# Designing a minibinder for a GNAT family acetyltransferase

The target is a GNAT family acetyltransferase from Imperialibacter.

Target sequence: MHQEKILQLQATDQGLIQQIAEWYLAEWEIPVERTTKRLETHPGNNDVLFQFLLLVGDKPAATGGLSNHVGLLEAYPHLQIYKPWVSLLYTTEDYRNQGLGRQLLERIEAESLKWGYEQLYLHTFTAESLYKRLGWKEIGQVDYKSHKTAVMTKQLNPT

Starting binder: MSKVEAAANFLFSQLENMIKNGPDEESLKHFEISIKVLEKMVEELGDEKLKEYYKKIIKILLFIFKILVLIYKLNQ

In silico complex, binder last:
């Protein structure tokens, strides 16, 4: 069994940043230069707060982070009052359905709490039931990229 | 869809969610935040006829919200 490891991406991790950018291009058609600029200037750009990468053995397998901006806000700027967002959770096809996205989400939530955040947001059109089981609640819905998309939130409490 | 229309539609979806799942403290707080954003957007509209229209929409949203607040208080 290969060892799973989560590391925090640094703005200087050019090879890993390029890998993430290629994943986001292939999955969501996000231009590579947009992703590389966001990650190479974080956290000082006050956009990406932190990004994690999960490796299985030495192979990058999943990524996700916390940000003040998500693409949804370009279409629905009235949601900009809600921040920060869990964003751009991606798992490679070879490692899907193995709980890696859940592991990343749990790590993002734990790190957010350490940073002093009390409330997180995300949007999803495919995984609302999963996030509800993980303690997330729906706020409302929007139409986004031809899908009815849930806007969800979670209160972080050191109970 | 205009920005003000999108904001109003989101608020209606929040009310629908509370009707379906029951209001709770967190959902009520989020509505209060969202309605203030809509109120500001409406006050900034230049078209007075459109502004009057959305002021009526805000009254409808707030009426439904008051009912949901009452439901929440009755279940305390």
């Amino acid at each position: 069994m290969h060892q799973e490891k989560i590391l925090q991406l640094q703005a200087t991790d050019q090879g890993l940043i390029q890998q993430i950018a290629e994943w986001y291009l292939a999955e969501w058609e996000i231009p590579v230069e947009r992703t590389t600029k966001r990650l190479e200037t974080h956290p000082g750009n006050n956009d990406v707060l932190f990004q994690f990468l999960l490796l299985v053995g030495d192979k990058p397998a999943a990524t996700g982070g916390l940000s003040n901006h998500v693409g949804l806000l370009e279409a629905y700027p009235h949601l900009q009052i809600y921040k920060p967002w869990v964003s751009l959770l991606y798992t490679t096809e070879d490692y899907r359905n193995q709980g890696l996205g859940r592991q990343l989400l749990e790590r993002i939530e734990a790190e957010s709490l350490k940073w002093g955040y009390e409330q997180l947001y995300l949007h999803t059109f495919t995984a609302e039931s999963l996030y509800k089981r993980l303690g997330w609640k729906e706020i409302g819905q929007v139409d986004y990229k031809s899908h009815k998309t849930a806007v969800m939130t979670k209160q972080l409490n050191p109970t | 869809m205009s920005k003000v229309e999108a904001a109003a539609n989101f608020l209606f979806s929040q009310l629908e969610n509370m009707i379906k799942n029951g209001p709770d403290e967190e959902s009520l707080k989020h509505f209060e935040i969202s309605i203030k954003v809509l109120e500001k957007m409406v006050e900034e509209l230049g078209d007075e006829k459109l502004k009057e229209y959305y002021k009526k929409i805000i009254k409808i949203l707030l009426f439904i919200f008051k009912i949901l607040v009452l439901i929440y208080k009755l279940n305390q």

All structures and binding outcomes here are computer predictions, not measurements.

## The binder's first and second helices

True or false: A6K with S13F would boost the binder's predicted affinity? False; it goes down, and the starting design stays. In the binder's first helix, Lys6 keeps alanine's contact with target Tyr76 and adds a hydrogen bond to the backbone of target Ala75. Phe13 lies against target Glu138, Gly140 and Gln141, but lacks serine's hydrogen bond to the Gln141 backbone. That loss may outweigh the gains, though neither replacement is tested alone.

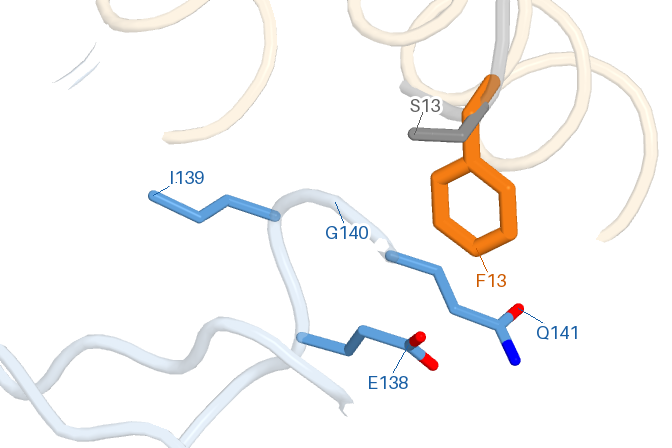
S13F beside target Glu138, Gly140 and Gln141, with the old side chain gray, the new one orange and target residues blue. Here and below, any dashes link polar atoms that lie close in one sampled model; the description keeps to bonds found in a majority of the models.

Can you tell whether predicted binding gets worse or better with E32K? Better, most likely, and this becomes the best design so far. Neither glutamate nor lysine at this second-helix position keeps a steady contact with the target. Nearby, binder Lys29 gains a hydrogen bond to target Gln119, and binder Ile33 meets target Tyr82 as binder Phe10 leaves it. Binder Glu26 trades its salt bridge with target Lys137 for contact with target Thr153. The charge reversal therefore seems to act indirectly.

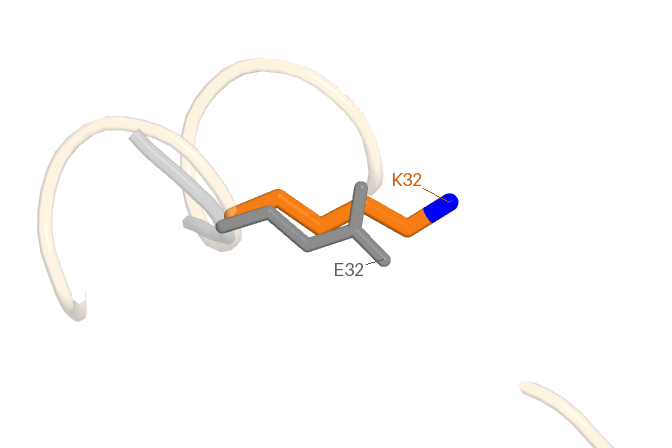
E32K, with no target residue near enough to draw.

Does a design with S13H, H30W and I33L lose or gain affinity relative to the best design so far? It is predicted to lose a great deal. Binder His30 sits among target Tyr82, Tyr121, Ile139 and Thr153, hydrogen bonded to both tyrosines; the bulkier Trp30 touches neither tyrosine. Binder His13 bonds to target Glu138 instead of the Gln141 backbone, and binder Leu33 only grazes target Ile81, where isoleucine packs. Any of these changes could contribute.

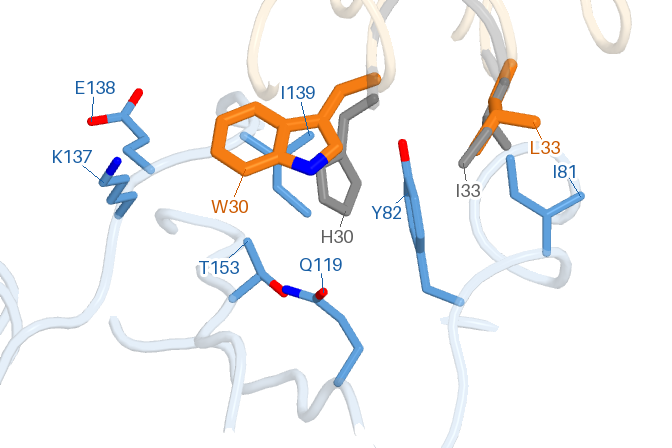
H30W and I33L near target Ile81, Tyr82, Lys137, Ile139 and Thr153.

## The first helix and the loop after it

True or false: F10L, N17Y and D24F together would raise predicted affinity? False; it falls steeply. In the best design so far, binder Phe10 fills a largely nonpolar patch that includes target Leu79, Ile139, Val142 and Val151. Binder Asn17 hydrogen bonds to the backbone of target Glu138, and Asp24, in the binder's loop, forms a salt bridge with target Lys137. The new design cannot be placed reliably on the target, so which of these interactions survive is unknown.

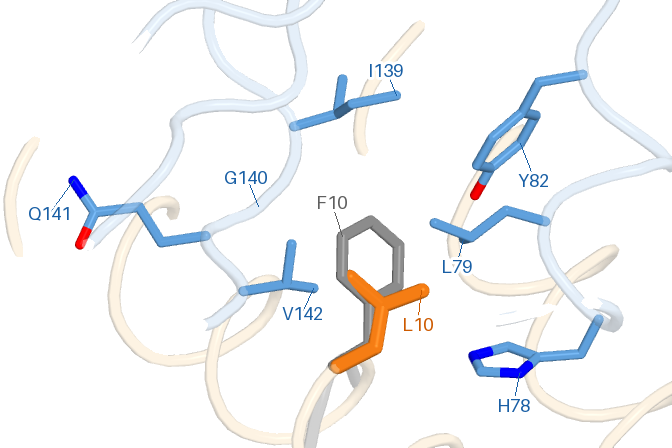
F10L among target His78, Leu79, Tyr82, Ile139 and Val142.

Is modelled binding worse or better with K3Q and A7G? Much worse, most likely. Binder Gln3 rests on target Pro77 just as lysine does. Gly7, lacking alanine's methyl group, hardly reaches target His78, and binder Phe10 loses contact with that histidine too. Glycine also tends to destabilize helices, which makes A7G the likelier cause, although the pair is not separated.

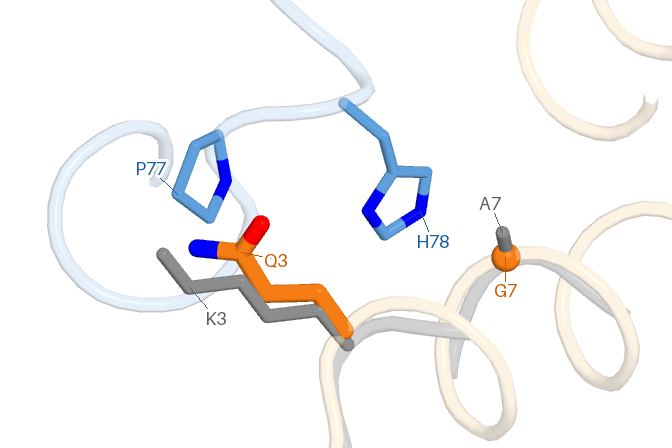
K3Q and A7G beside target Pro77 and His78.

Would F10A with D24K lose or gain affinity? The prediction is a heavy loss, with no dependable bound structure. Alanine removes the binder ring that spans the patch from target Leu79 to Val151, while lysine puts a positive charge where binder Asp24 pairs with target Lys137. Lost packing and charge repulsion are both plausible causes.

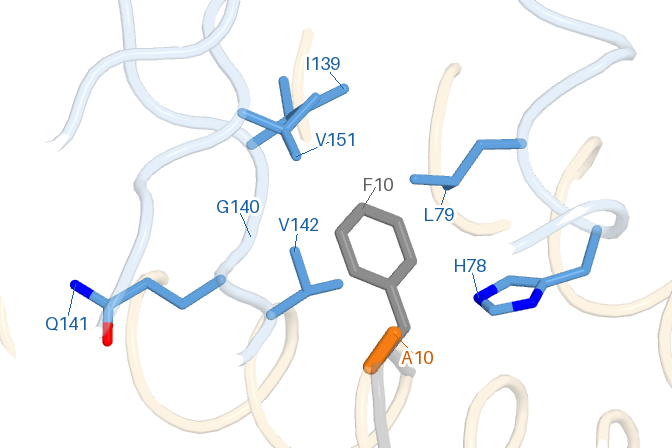
F10A, laid onto the earlier design's pose, near target Leu79, Ile139, Val142 and Val151.

## Around target Tyr82 and Tyr121

True or false: S13L with H30Q would strengthen predicted binding? False; it weakens greatly, and the binder's position becomes uncertain. Leucine has no hydroxyl to offer the backbone of target Gln141. Glutamine can form hydrogen bonds, but lacks the flat ring that binder His30 sets between target Tyr82, Tyr121 and Ile139, so polarity alone may not be enough there.

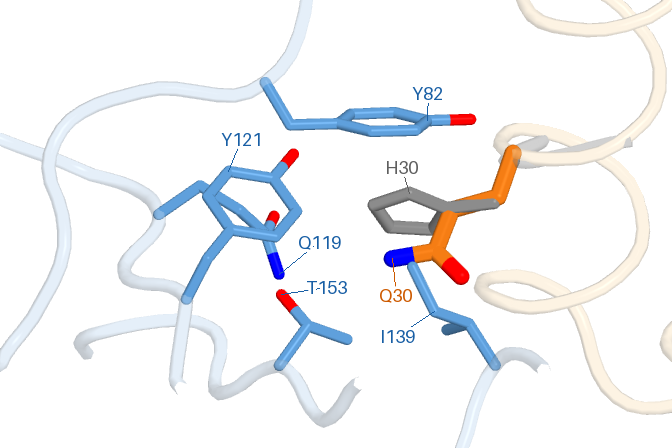
H30Q, laid onto the earlier design's pose, near target Tyr82, Tyr121, Ile139 and Thr153.

Can you say whether binding gets worse or better with H30L alone? Far worse, according to the prediction. Binder Leu30 still touches target Tyr82 and Ile139, but loses the packing against Tyr121 and Thr153 and the hydrogen bonds to both tyrosines. The bond from binder Lys29 to target Gln119 also goes, although binder Glu26 regains its salt bridge. This single replacement isolates the importance of His30, and suggests that the site needs a polar ring rather than just hydrophobic bulk.

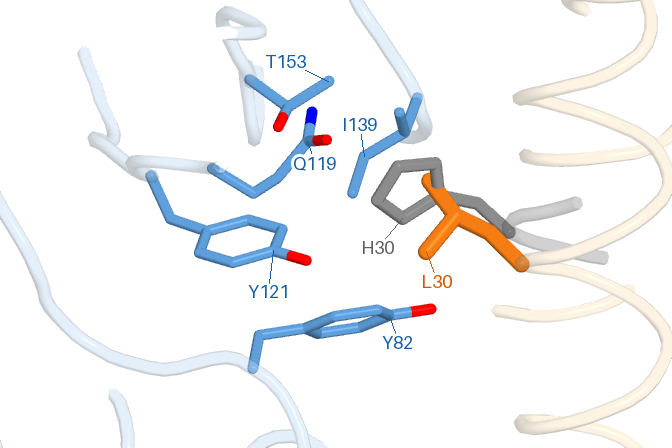
H30L among target Tyr82, Gln119, Tyr121, Ile139 and Thr153.

Does the binder lose or gain predicted affinity with N9K and S34D? It gains, and both replacements join E32K in the best design so far. Binder Asp34 keeps serine's hydrogen bond to target Tyr82 and also packs against it; a carboxylate is a good acceptor for a tyrosine hydroxyl. Among other shifts, binder Phe10 exchanges target His78 for Tyr82, and binder Gln14 meets target Ile139. Binder position 9 has no lasting contact before or after, but Lys9 may still share the credit.

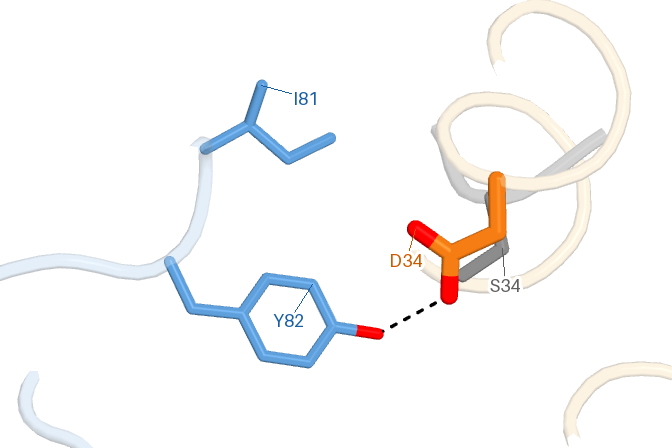
S34D beside target Ile81 and Tyr82.

True or false: F10T with H30T would boost computed affinity? False; it drops sharply, and no trustworthy arrangement of the complex emerges. Both binder rings touch target Tyr82 and Ile139 in the best design so far. Threonine is short, branched and a modest helix former, so it probably fills neither space well.

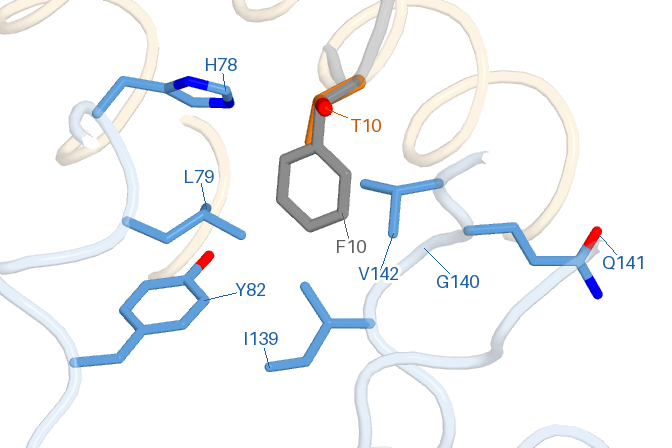
F10T, laid onto the earlier design's pose, near target Leu79, Tyr82, Ile139 and Val142.

## The binder's third helix

Does predicted binding get worse or better with Y53K? Most likely neither, and the replacement is not kept. Binder position 53 lies in the third helix, where neither tyrosine nor lysine stays in touch with the target. That fits the lack of effect from so large a change in chemistry.

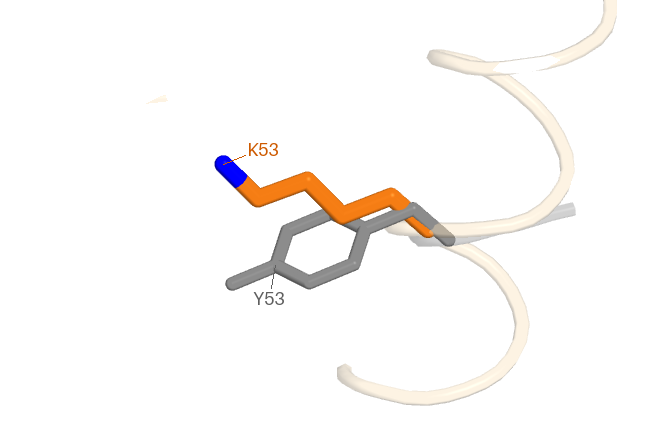
Y53K, with no target residue near enough to draw.

## From target His78 to the strands

Would a design with A7E, F10Y and N17R lose or gain affinity? It is predicted to lose heavily. Yet it adds polar contacts: binder Glu7 hydrogen bonds to target His78, and binder Tyr10 to target Tyr82, while binder Arg17 forms salt bridges with target Glu128 and Glu138. In exchange, binder positions 10 and 14 leave target Ile139, and asparagine's bond to the Glu138 backbone disappears. Polar groups must shed water to pair up, and these may not repay that cost and the lost packing.

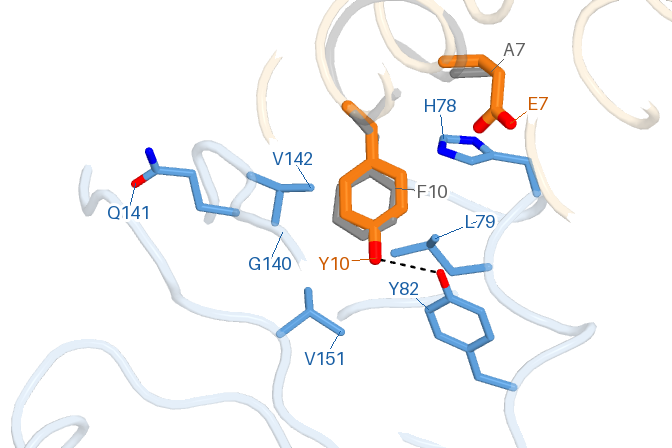
F10Y and A7E near target His78, Leu79, Tyr82 and Val142.

True or false: A7R alone would improve predicted affinity? False; it falls a long way. Binder Ala7 tucks its methyl group against target His78, and with arginine there the binder has no clear placement. Crowding by the long, charged side chain is a reasonable guess. Together with the glycine and glutamate designs, this suggests a space suited to alanine.

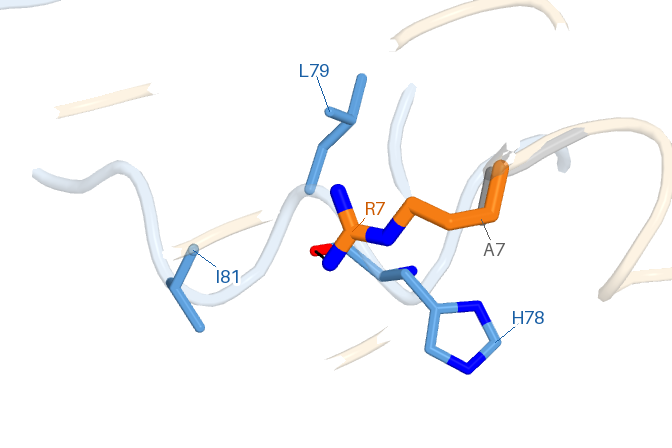
A7R beside target His78, Leu79 and Ile81.

Can you tell whether S27D with H30M makes modelled binding worse or better? Much worse, most likely. Binder Asp27 forms a salt bridge with target Lys137, where serine has no regular partner. Binder Met30, however, behaves like leucine, keeping target Tyr82 and Ile139 while losing Tyr121 and Thr153. The added charge pair apparently cannot make up for the histidine.

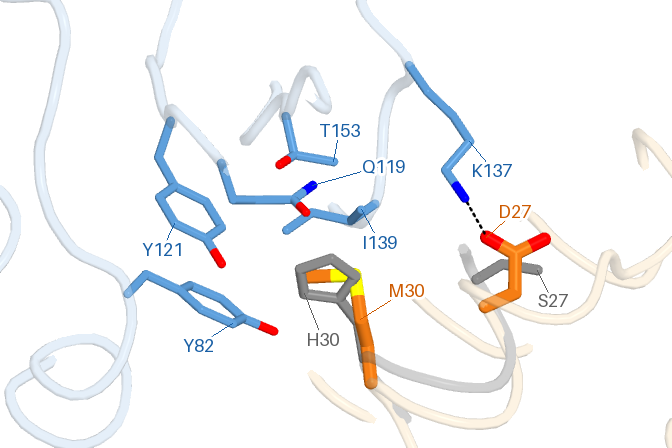
H30M and S27D near target Tyr82, Tyr121, Lys137 and Ile139.

## Around target Tyr76 and Pro77

Do K3Y, L28I and Y53K together lose or gain affinity relative to the best design so far? They gain predicted affinity, and all three are carried forward. Binder Tyr3 takes over lysine's contact with target Pro77, and aromatic rings often stack well on proline. Binder positions 28 and 53 remain without steady target contacts. Since Y53K alone makes little difference, Tyr3 is an appealing explanation, but the contact partners are unchanged and Ile28 could matter too.

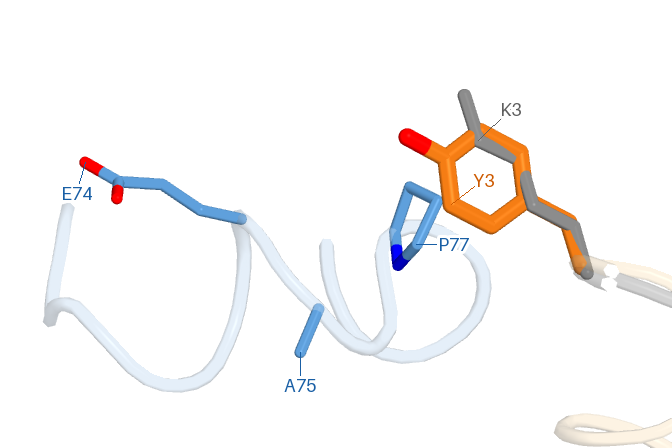
K3Y beside target Glu74, Ala75 and Pro77.

True or false: Y3F with A6L would raise expected affinity? False; it goes down. Binder Phe3 still lies on target Pro77, and binder Leu6 on target Tyr76, so the contacts do not explain the decline. The missing hydroxyl could matter, or the extra bulk at position 6, which the earlier design with lysine there also carries.

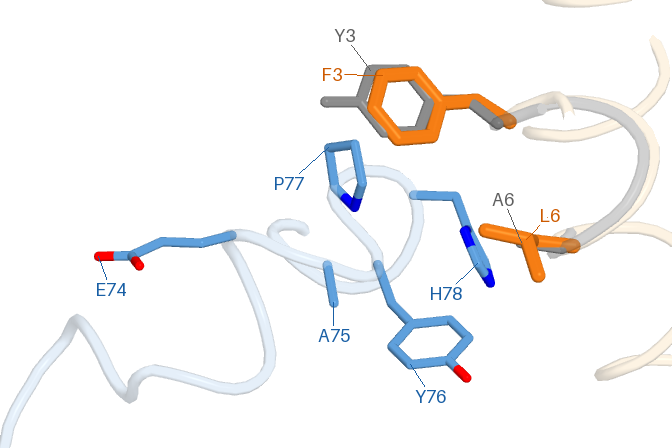
Y3F and A6L near target Ala75, Tyr76, Pro77 and His78.

## Between target Ile81 and Gln141

Is predicted binding worse or better with A7N, F10L and S13G? Far worse, most likely, and the bound structure is too uncertain to read. Three neighbors on the binder's first helix change at once: the methyl against target His78 becomes a polar amide, the ring against Leu79 and Val142 is gone, and so is the hydroxyl beside Gln141. Their separate costs are unknown.

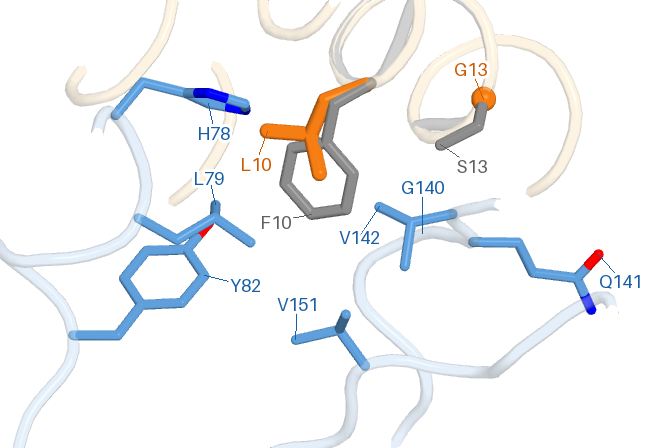
F10L and S13G, laid onto the earlier design's pose, near target Leu79, Gly140, Gln141 and Val142.

Does F10Y with Q14L lose or gain affinity? It loses a great deal in the prediction, which settles on no reliable complex. Binder Phe10 and Gln14 both touch target Ile139 in the best design so far. Tyrosine's hydroxyl may fit poorly in this mostly nonpolar site, as both Tyr10 designs fare badly, but Leu14 cannot be ruled out.

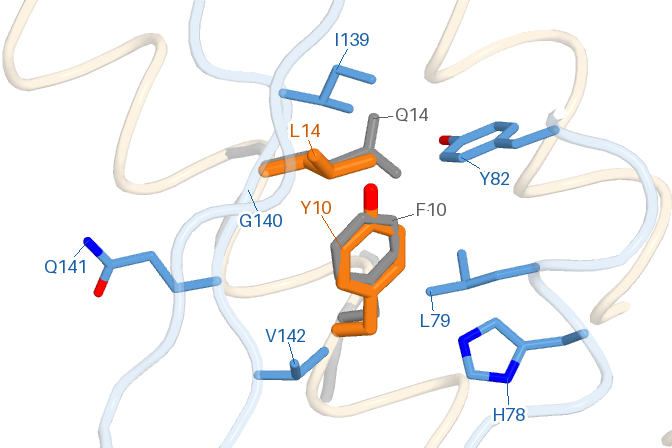
F10Y and Q14L, laid onto the earlier design's pose, near target Leu79, Tyr82, Ile139 and Val142.

True or false: I33A with D34N would boost predicted affinity? False; it drops greatly. Binder Ala33 only brushes target Ile81, where isoleucine makes a hydrophobic contact. Binder Asn34 keeps the hydrogen bond to target Tyr82 but not the packing, and binder His30 switches its hydrogen bond from target Tyr121 to Tyr82. Together, the replacements seem to unsettle the second helix's fit.

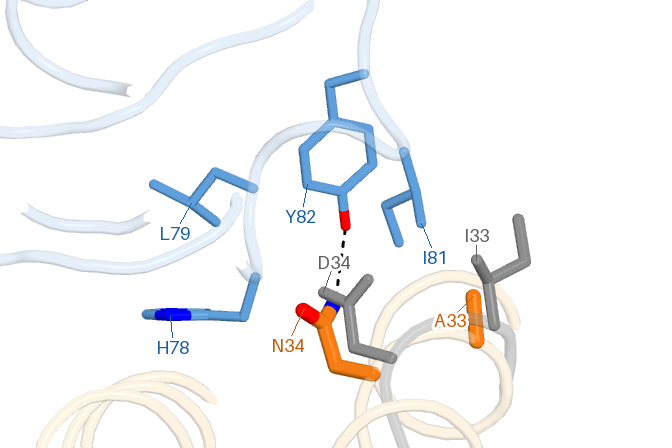
D34N and I33A beside target His78, Leu79, Ile81 and Tyr82.

## The whole interface

The best design overall carries K3Y, N9K, L28I, E32K, S34D and Y53K, and is predicted to bind far better than the starting design.

Final binder: MSYVEAAAKFLFSQLENMIKNGPDEESIKHFKIDIKVLEKMVEELGDEKLKEKYKKIIKILLFIFKILVLIYKLNQ

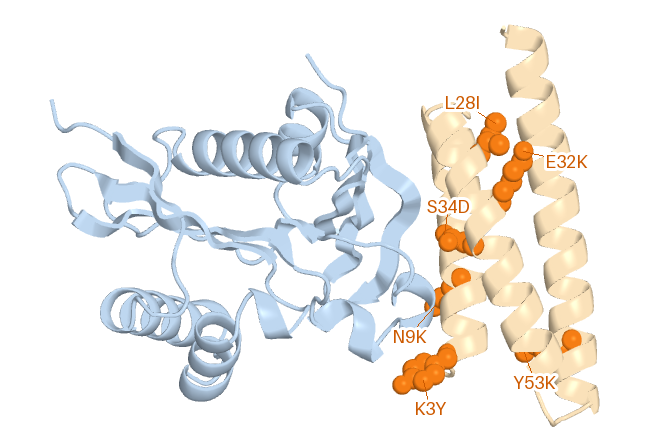
The final complex, with the target pale blue, the binder pale orange and side chains that differ from the start as orange spheres.

The predictions favor a binder built around two rings. Phe10 covers the patch formed by target Leu79, Tyr82, Ile139 through Val142, and Val151. His30 packs among target Tyr82, Ile139 and Thr153 while hydrogen bonding to Tyr121. Every design replacing either ring fares far worse, though only His30 is ever replaced alone.

On the binder's first helix, they favor small residues: Ala6 against target Tyr76, Ala7 against target His78, and Ser13 bonded to the target's Gln141 backbone. On the second, they favor hydrophobic Ile33 against target Ile81 and an acceptor, Asp34, at target Tyr82. The best design also keeps polar links from binder Asn17 to target Glu138, binder Asp24 to target Lys137, and binder Glu26 and Lys29 to target Gln119. Binder Lys32 appears to help indirectly, and binder Tyr3 may help at target Pro77.

The predictions argue against glycine or larger residues at binder position 7, against substitutes for either ring, and against adding hydrogen bonds or salt bridges at the expense of the close fit around those rings.